The target was a nuclear transport factor 2 family protein from Chryseobacterium.

Target sequence: MKNADTIMIKSVFADNAILQTITKSDVVKTEKLQNFLSSFSKLSKNDADEKIKFEAINIDGNLASVFTPYEFYYKGKFSHCGANSFQLVKQNNVWKIQYLIDTRRTNCNK

Starting nanobody, numbered sequentially along the chain: DVQLQASGGGSVQAGGSLRLSCVASQNIQSFLEIGWYRQVPGSQRERVALIFLAYIYYAGSVEGRFTISRDNAKNSIYLQMNNLKPEDSAVYYCRANSTHFYWGQGTQVTVSS

This is the structural model for those sequences.
Amino acid sequence: MKNADTIMIKSVFADNAILQTITKSDVVKTEKLQNFLSSFSKLSKNDADEKIKFEAINIDGNLASVFTPYEFYYKGKFSHCGANSFQLVKQNNVWKIQYLIDTRRTNCNK
Amino acid sequence: DVQLQASGGGSVQAGGSLRLSCVASQNIQSFLEIGWYRQVPGSQRERVALIFLAYIYYAGSVEGRFTISRDNAKNSIYLQMNNLKPEDSAVYYCRANSTHFYWGQGTQVTVSS
Repeated sequence: MKNADTIMIKSVFADNAILQTITKSDVVKTEKLQNFLSSFSKLSKNDADEKIKFEAINIDGNLASVFTPYEFYYKGKFSHCGANSFQLVKQNNVWKIQYLIDTRRTNCNK
Repeated sequence: DVQLQASGGGSVQAGGSLRLSCVASQNIQSFLEIGWYRQVPGSQRERVALIFLAYIYYAGSVEGRFTISRDNAKNSIYLQMNNLKPEDSAVYYCRANSTHFYWGQGTQVTVSS
């Protein structure tokens, strides 16, 4: 994520948020939030660039579902693509990620 | 119940810069997303830039030239527009999405060649 700030990134996740990735085939891997934040803090500000589109946004009260196709670039070079599926909750008048699962692939010519 | 007040439009020559401001009546993080749209006469409003959580999104036509930012303490977002082109001429609107979507008043940007 370009211009990412570690403090801001931590603030967008609910305390018990679940992060997952669907790997090749049907394997789902879960990542601990602490590990994600630690890895993210080690990146230089311009090393990662995730370009997203908003394909679907749905809101019902304090619940939101957002689906974003994405392309990821590392140091200016294409790395992979996929889609993010966000489930968000509004807590204390602030939107936070409760659940995030993504896909990753390299065959992205669409 | 949500109010958005956009300002900062004006006339500039091509290559110039402008900075738009939008003040919201509530905390920026209370919106699922907030950003800038623009409209030329006879066309639909198009998305220019958007803040969603920690993500910042730009339309391809403005990427590298425009920068969206926020100041949560002032309930504000900004659009810094550099290297302006005549095709950037439009009415610019601030828009926020929560339980409903809300639009601010437009501010005119005019770029002459």

All structures and outcomes below were computed, and none was tested experimentally.

## Round 1: Y55->Q/S98->D

Binder Y55, in CDR2, lay against target M1, E50, I52 and F86 and hydrogen-bonded to E50. Binder S98, in CDR3, hydrogen-bonded to target K90. The pair was predicted to be neutral, so the starting design remained the parent. Q55 only grazed target I9, while D98 formed a salt bridge with K90. The charge pairing may have offset the lost aromatic packing.

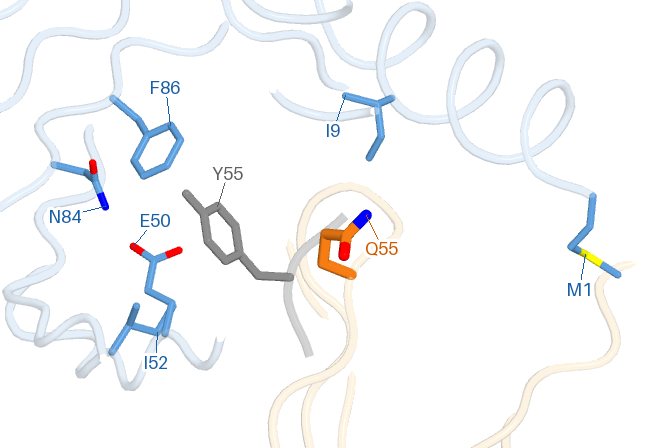
Y55->Q near target E50, I52 and F86, with the old side chain gray, the new one orange and target residues blue. Throughout, dashed lines are the polar contacts of just the one model drawn; the text follows the consensus of the predictions, so the two can differ.

## Round 2: S98->T

This mutation added a methyl group to the binder serine that bonded to target K90. Predicted affinity was essentially unchanged, and the parent stayed. T98 made the same hydrogen bond, presumably because it kept the hydroxyl.

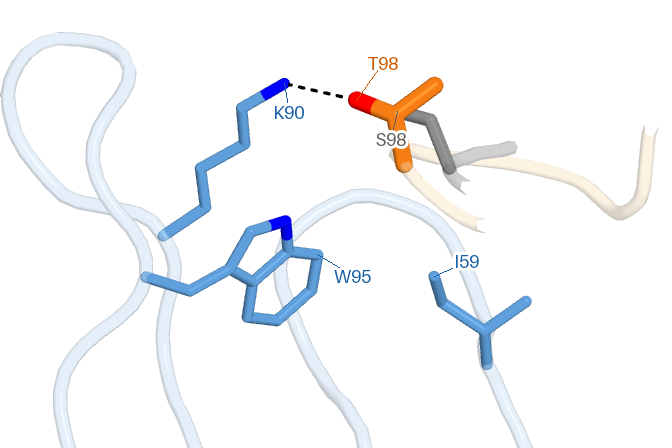
S98->T with target I59, K90 and W95.

## Round 3: E33->Q

Binder E33, in CDR1, only brushed target I57. Replacing it gave a predicted gain, and this design became the parent. Q33 lightly touched target F54 and I57, and binder framework residue E63 gained a salt bridge with target K2. The local contacts explain little, but a neutral amide may be cheaper than a carboxylate to shield from water beside hydrophobic residues.

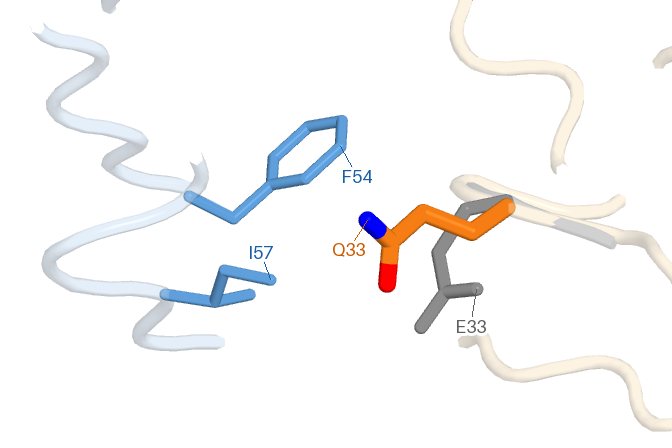
E33->Q beside target F54 and I57.

## Round 4: Y55->W

In the new parent, binder Y55 hydrogen-bonded to target E50 and rested on I52 and F86. Tryptophan was predicted to be neutral and was not kept. It met target M1 and I97 instead, apparently exchanging one set of contacts for a comparable one.

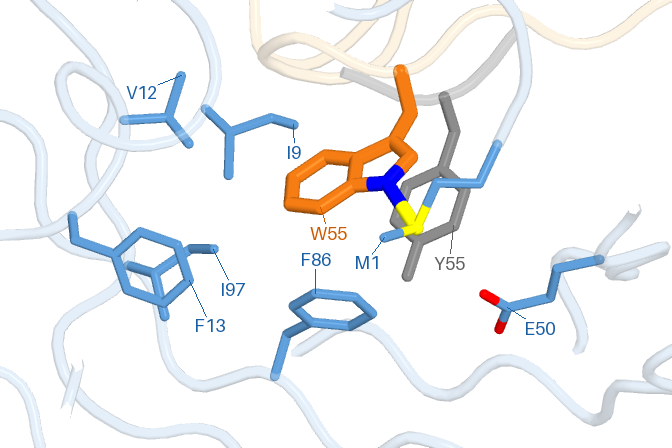
Y55->W among target M1, E50, F86 and I97.

## Round 5: Y55->R

Arginine replaced the same binder tyrosine next to target E50, I52 and F86. Predicted binding held level, leaving the parent in place. R55 formed a salt bridge with E50 and touched target F40, while binder E63 lost its salt bridge with target K51. Position 55 seemed able to accommodate quite different long side chains.

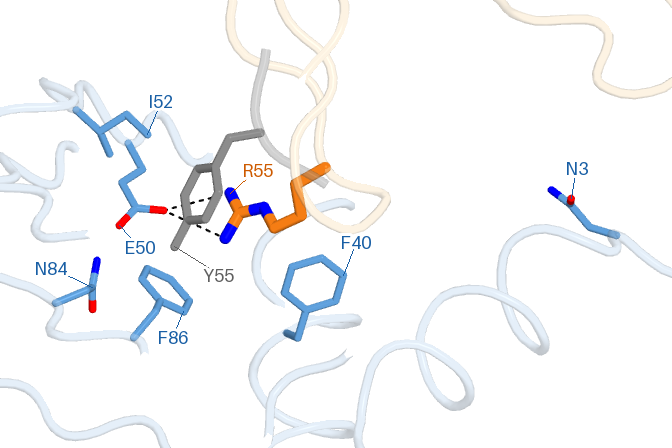
Y55->R with target F40, E50, I52 and F86.

## Round 6: S30->Y

Binder S30, in CDR1, touched target N93 and made hydrogen bonds involving backbone atoms with K90 and W95. The mutation brought neither a predicted gain nor a loss and was dropped. Y30 leaned on target N93 and V94 without those bonds, so added packing may have merely replaced them.

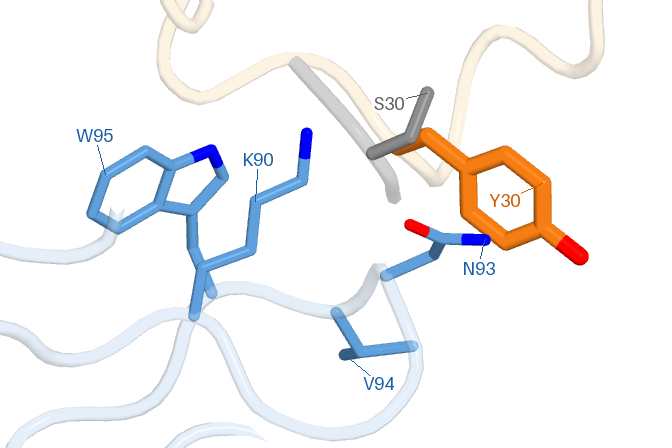
S30->Y near target K90, N93, V94 and W95.

## Round 7: S30->F/F52->Y

Binder S30 again adjoined target K90, N93 and W95, and CDR2 residue F52 sat against target F54, V66, F86 and L88. Predicted affinity was far lower, and the pair was discarded. The nanobody shifted on the target, F30 retained only N93, and Y52 lost L88. Since an aromatic residue had been tolerated at position 30, a plausible cause was the new hydroxyl at 52 entering a hydrophobic patch, though neither mutation was tested alone.

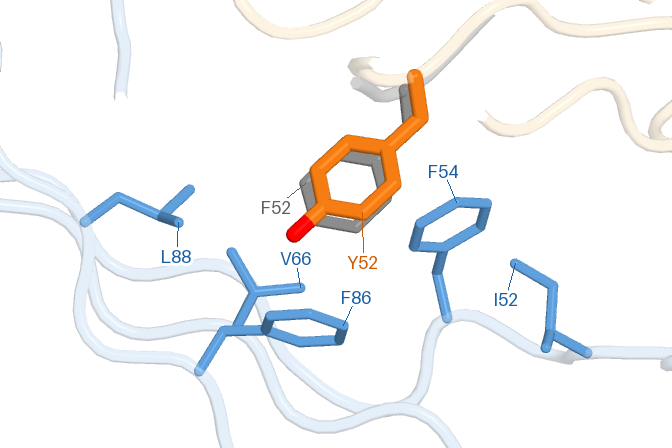
F52->Y among target F54, V66, F86 and L88.

## Round 8: L53->W/A54->F

In CDR2, binder L53 contacted target V12, F86, L88, W95 and I97, and binder A54 touched target I9. Enlarging both was predicted to be neutral, so the parent stood. W53 added target K96, and binder F54 spread over the target's helical M8, I9 and V12. However, binder Q29 lost its contact with target V94 and its backbone bond with W95, which may have offset the extra packing.

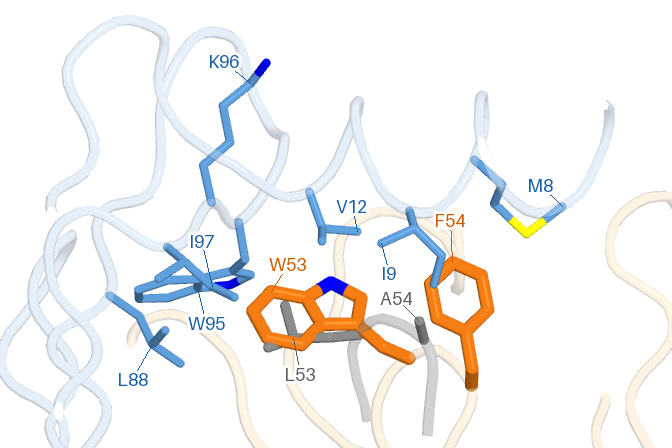
L53->W/A54->F with target M8, I9, V12, W95 and I97.

## Round 9: A54->F/S98->D

Binder A54 touched target I9, and in this parent binder S98 hydrogen-bonded to target W95. The combination was predicted to boost binding and became the parent. Binder F54 covered target M1, M8, I9 and V12, while D98 formed a salt bridge with K90 and lay against W95. Both hydrophobic burial and charge pairing could have helped. Each mutation had appeared earlier in a neutral pair, but never alone, so the credit could not be divided.

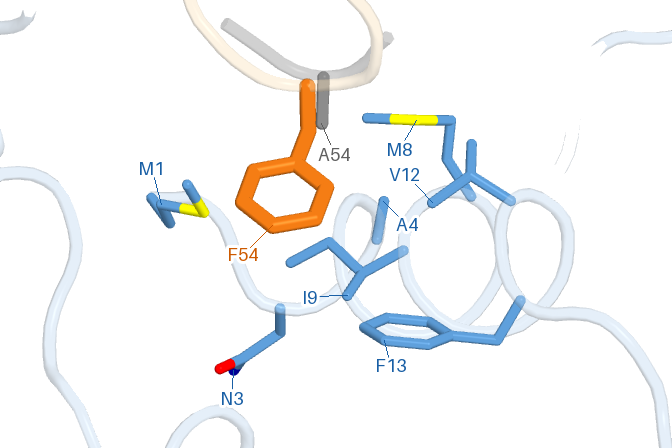
A54->F against target M1, M8, I9 and V12.

## Round 10: F54->I/Y55->A

Binder F54 covered target M1, M8, I9 and V12, and binder Y55 contacted target E50, I52 and F86. Shrinking both produced a predicted loss, and the parent was retained. I54 kept the helix contacts but lost M1, and A55 scarcely reached I52. Reduced packing was the likely cause, though either position could have been responsible.

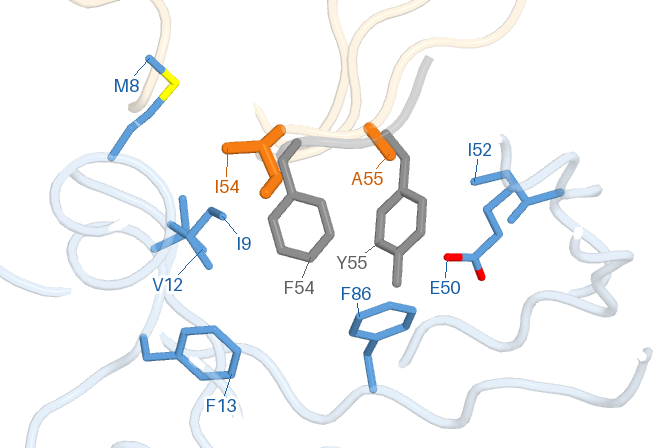
F54->I/Y55->A near target M8, I9, V12, I52 and F86.

## Round 11: N27->M/L53->F

Binder N27, in CDR1, skimmed target V94, while binder L53 rested on target F86, L88 and I97. Predicted affinity stayed about the same, and neither mutation was adopted. M27 settled against target N93 and V94. F53 gained V12, W95 and K96 but gave up F86, and binder F54 lost target M8. The larger residue seemed to redistribute the packing without improving it.

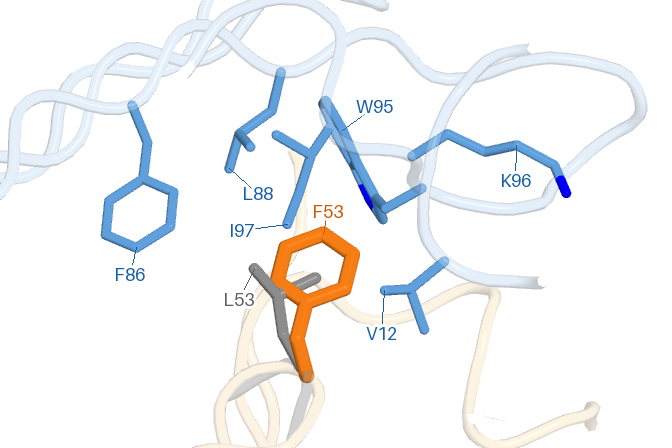
L53->F among target V12, F86, L88, W95 and I97.

## Round 12: L53->E

Glutamate replaced the binder leucine lying on target F86, L88 and I97. This was predicted to be deleterious and was not carried forward. E53 touched target V12, L88 and I97 but found no salt bridge. Burying an unpaired charge was probably costly at a site that had accepted leucine, phenylalanine and tryptophan.

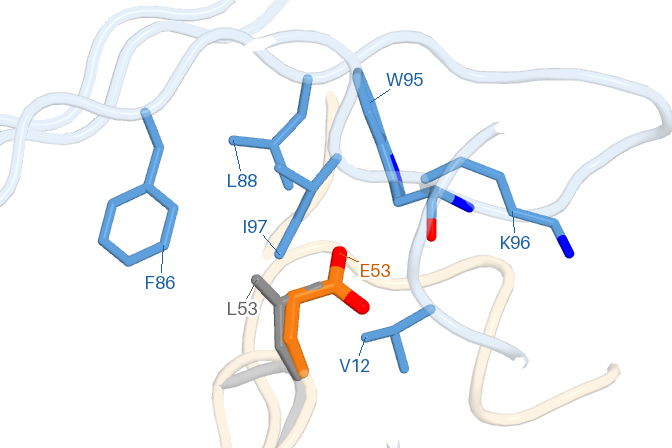
L53->E near target V12, F86, L88 and I97.

## Round 13: Y57->N

Binder Y57, in CDR2, leaned on the target's loop residue F54. With asparagine there, predicted affinity was higher, and the design became the parent. N57 kept that contact and added a hydrogen bond to the backbone of target I52. Binder Y55 also regained its bond to target E50, and binder L32 and L53 picked up target V66 and V12, respectively. The short amide probably suited the strand's available backbone and may have let the loops seat better.

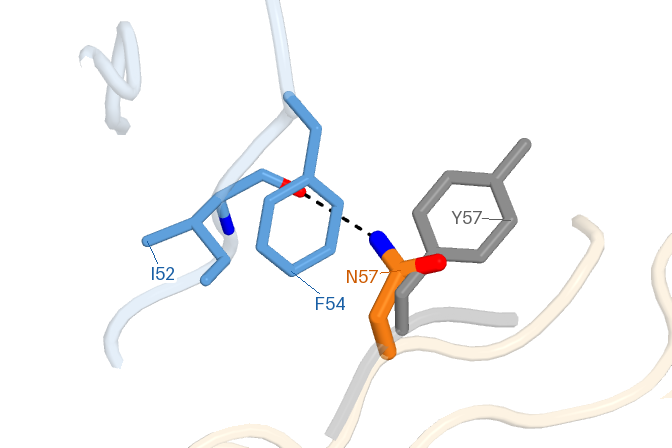
Y57->N beside target I52 and F54.

## Round 14: Y55->W/N97->F

Binder Y55 bonded to target E50 and lay on I52 and F86, while CDR3 residue N97 grazed target I57 and I59. The predicted effect was neutral, and the parent was unchanged. W55 preserved the tyrosine's contacts and added target I97, and F97 pressed against both I57 and I59. Binder L32 lost target V66 and binder L50 lost target F54, perhaps cancelling those additions.

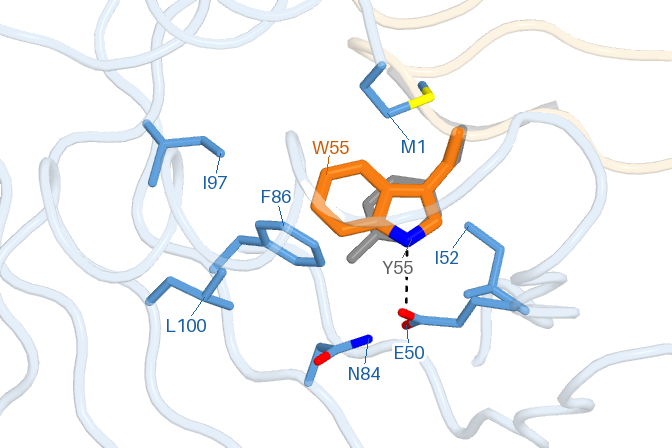
Y55->W with target E50, I52, F86 and I97.

## Round 15: Y55->W/I56->K

Binder Y55 had the same target partners, E50, I52 and F86, whereas its CDR2 neighbor I56 had no lasting target contact. The pair left predicted binding where it was and was set aside. W55 reproduced the tyrosine's interactions and K56 made no stable contact, so the interface probably changed little.

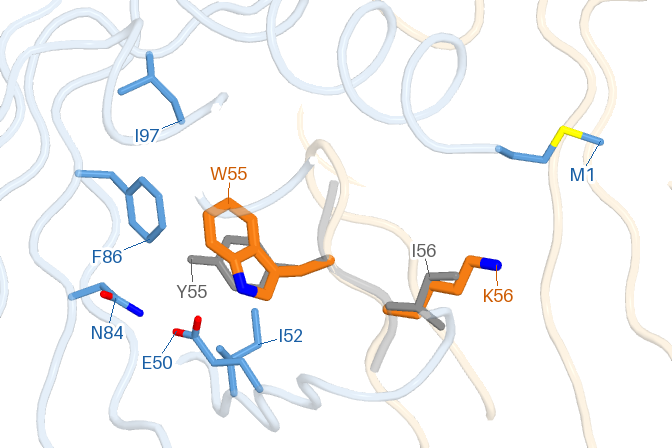
Y55->W/I56->K near target E50, I52 and F86.

## Round 16: T99->P

Binder T99, in CDR3, lightly touched target I59. Proline was predicted to be neutral and was not retained. It fitted more closely against I59, and binder Y55 gained target M1, but these additions were apparently too minor to matter.

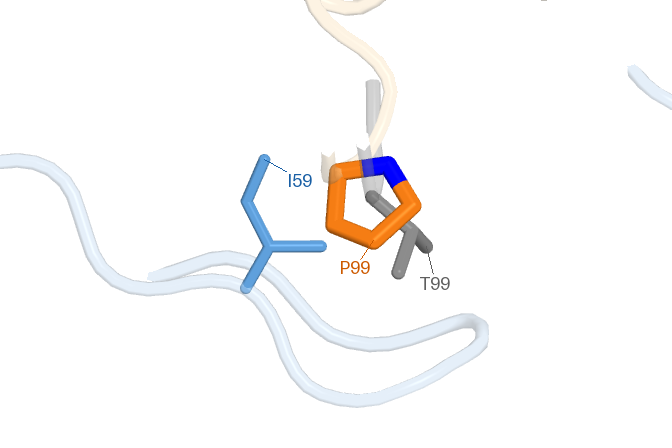
T99->P next to target I59.

## Final design

The best design was the parent from round 13, carrying E33->Q/A54->F/Y57->N/S98->D. Its predicted affinity was far higher than that of the starting nanobody, and its interface was modelled with confidence.

Final sequence: DVQLQASGGGSVQAGGSLRLSCVASQNIQSFLQIGWYRQVPGSQRERVALIFLFYINYAGSVEGRFTISRDNAKNSIYLQMNNLKPEDSAVYYCRANDTHFYWGQGTQVTVSS

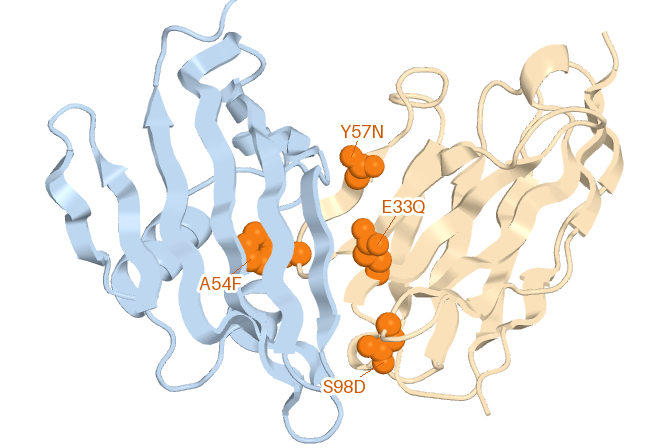
The final complex, with the target pale blue, the binder pale orange and side chains that differ from the start shown as orange spheres.

## What the target favored

The predictions favored a hydrophobic core built from CDR1 and CDR2. Binder L32 covered target I59, A64, V66 and W95, binder F52 met target F54, V66, F86 and L88, and binder L53 bridged target V12, F86, L88 and I97. Phenylalanine at binder position 54 extended this core over target M8, I9, V12 and F13, although its benefit was seen only together with D98.

Around the core, the predictions favored well-placed polar groups: a neutral amide at binder position 33, asparagine at 57 to bond with the target's I52 backbone, and aspartate at 98 facing target K90. Binder Q29 and S30 supplied backbone-mediated bonds around target K90 and W95. Binder position 55, beside target E50, accepted tyrosine, tryptophan or arginine.

The predictions argued against an acidic residue at binder position 53, shrinking 54 and 55 together, and combining F30 with Y52, where the buried hydroxyl was the suspected cause. Extra bulk at binder positions 27, 30, 53 or 97 added target contacts without a predicted gain in the designs tried.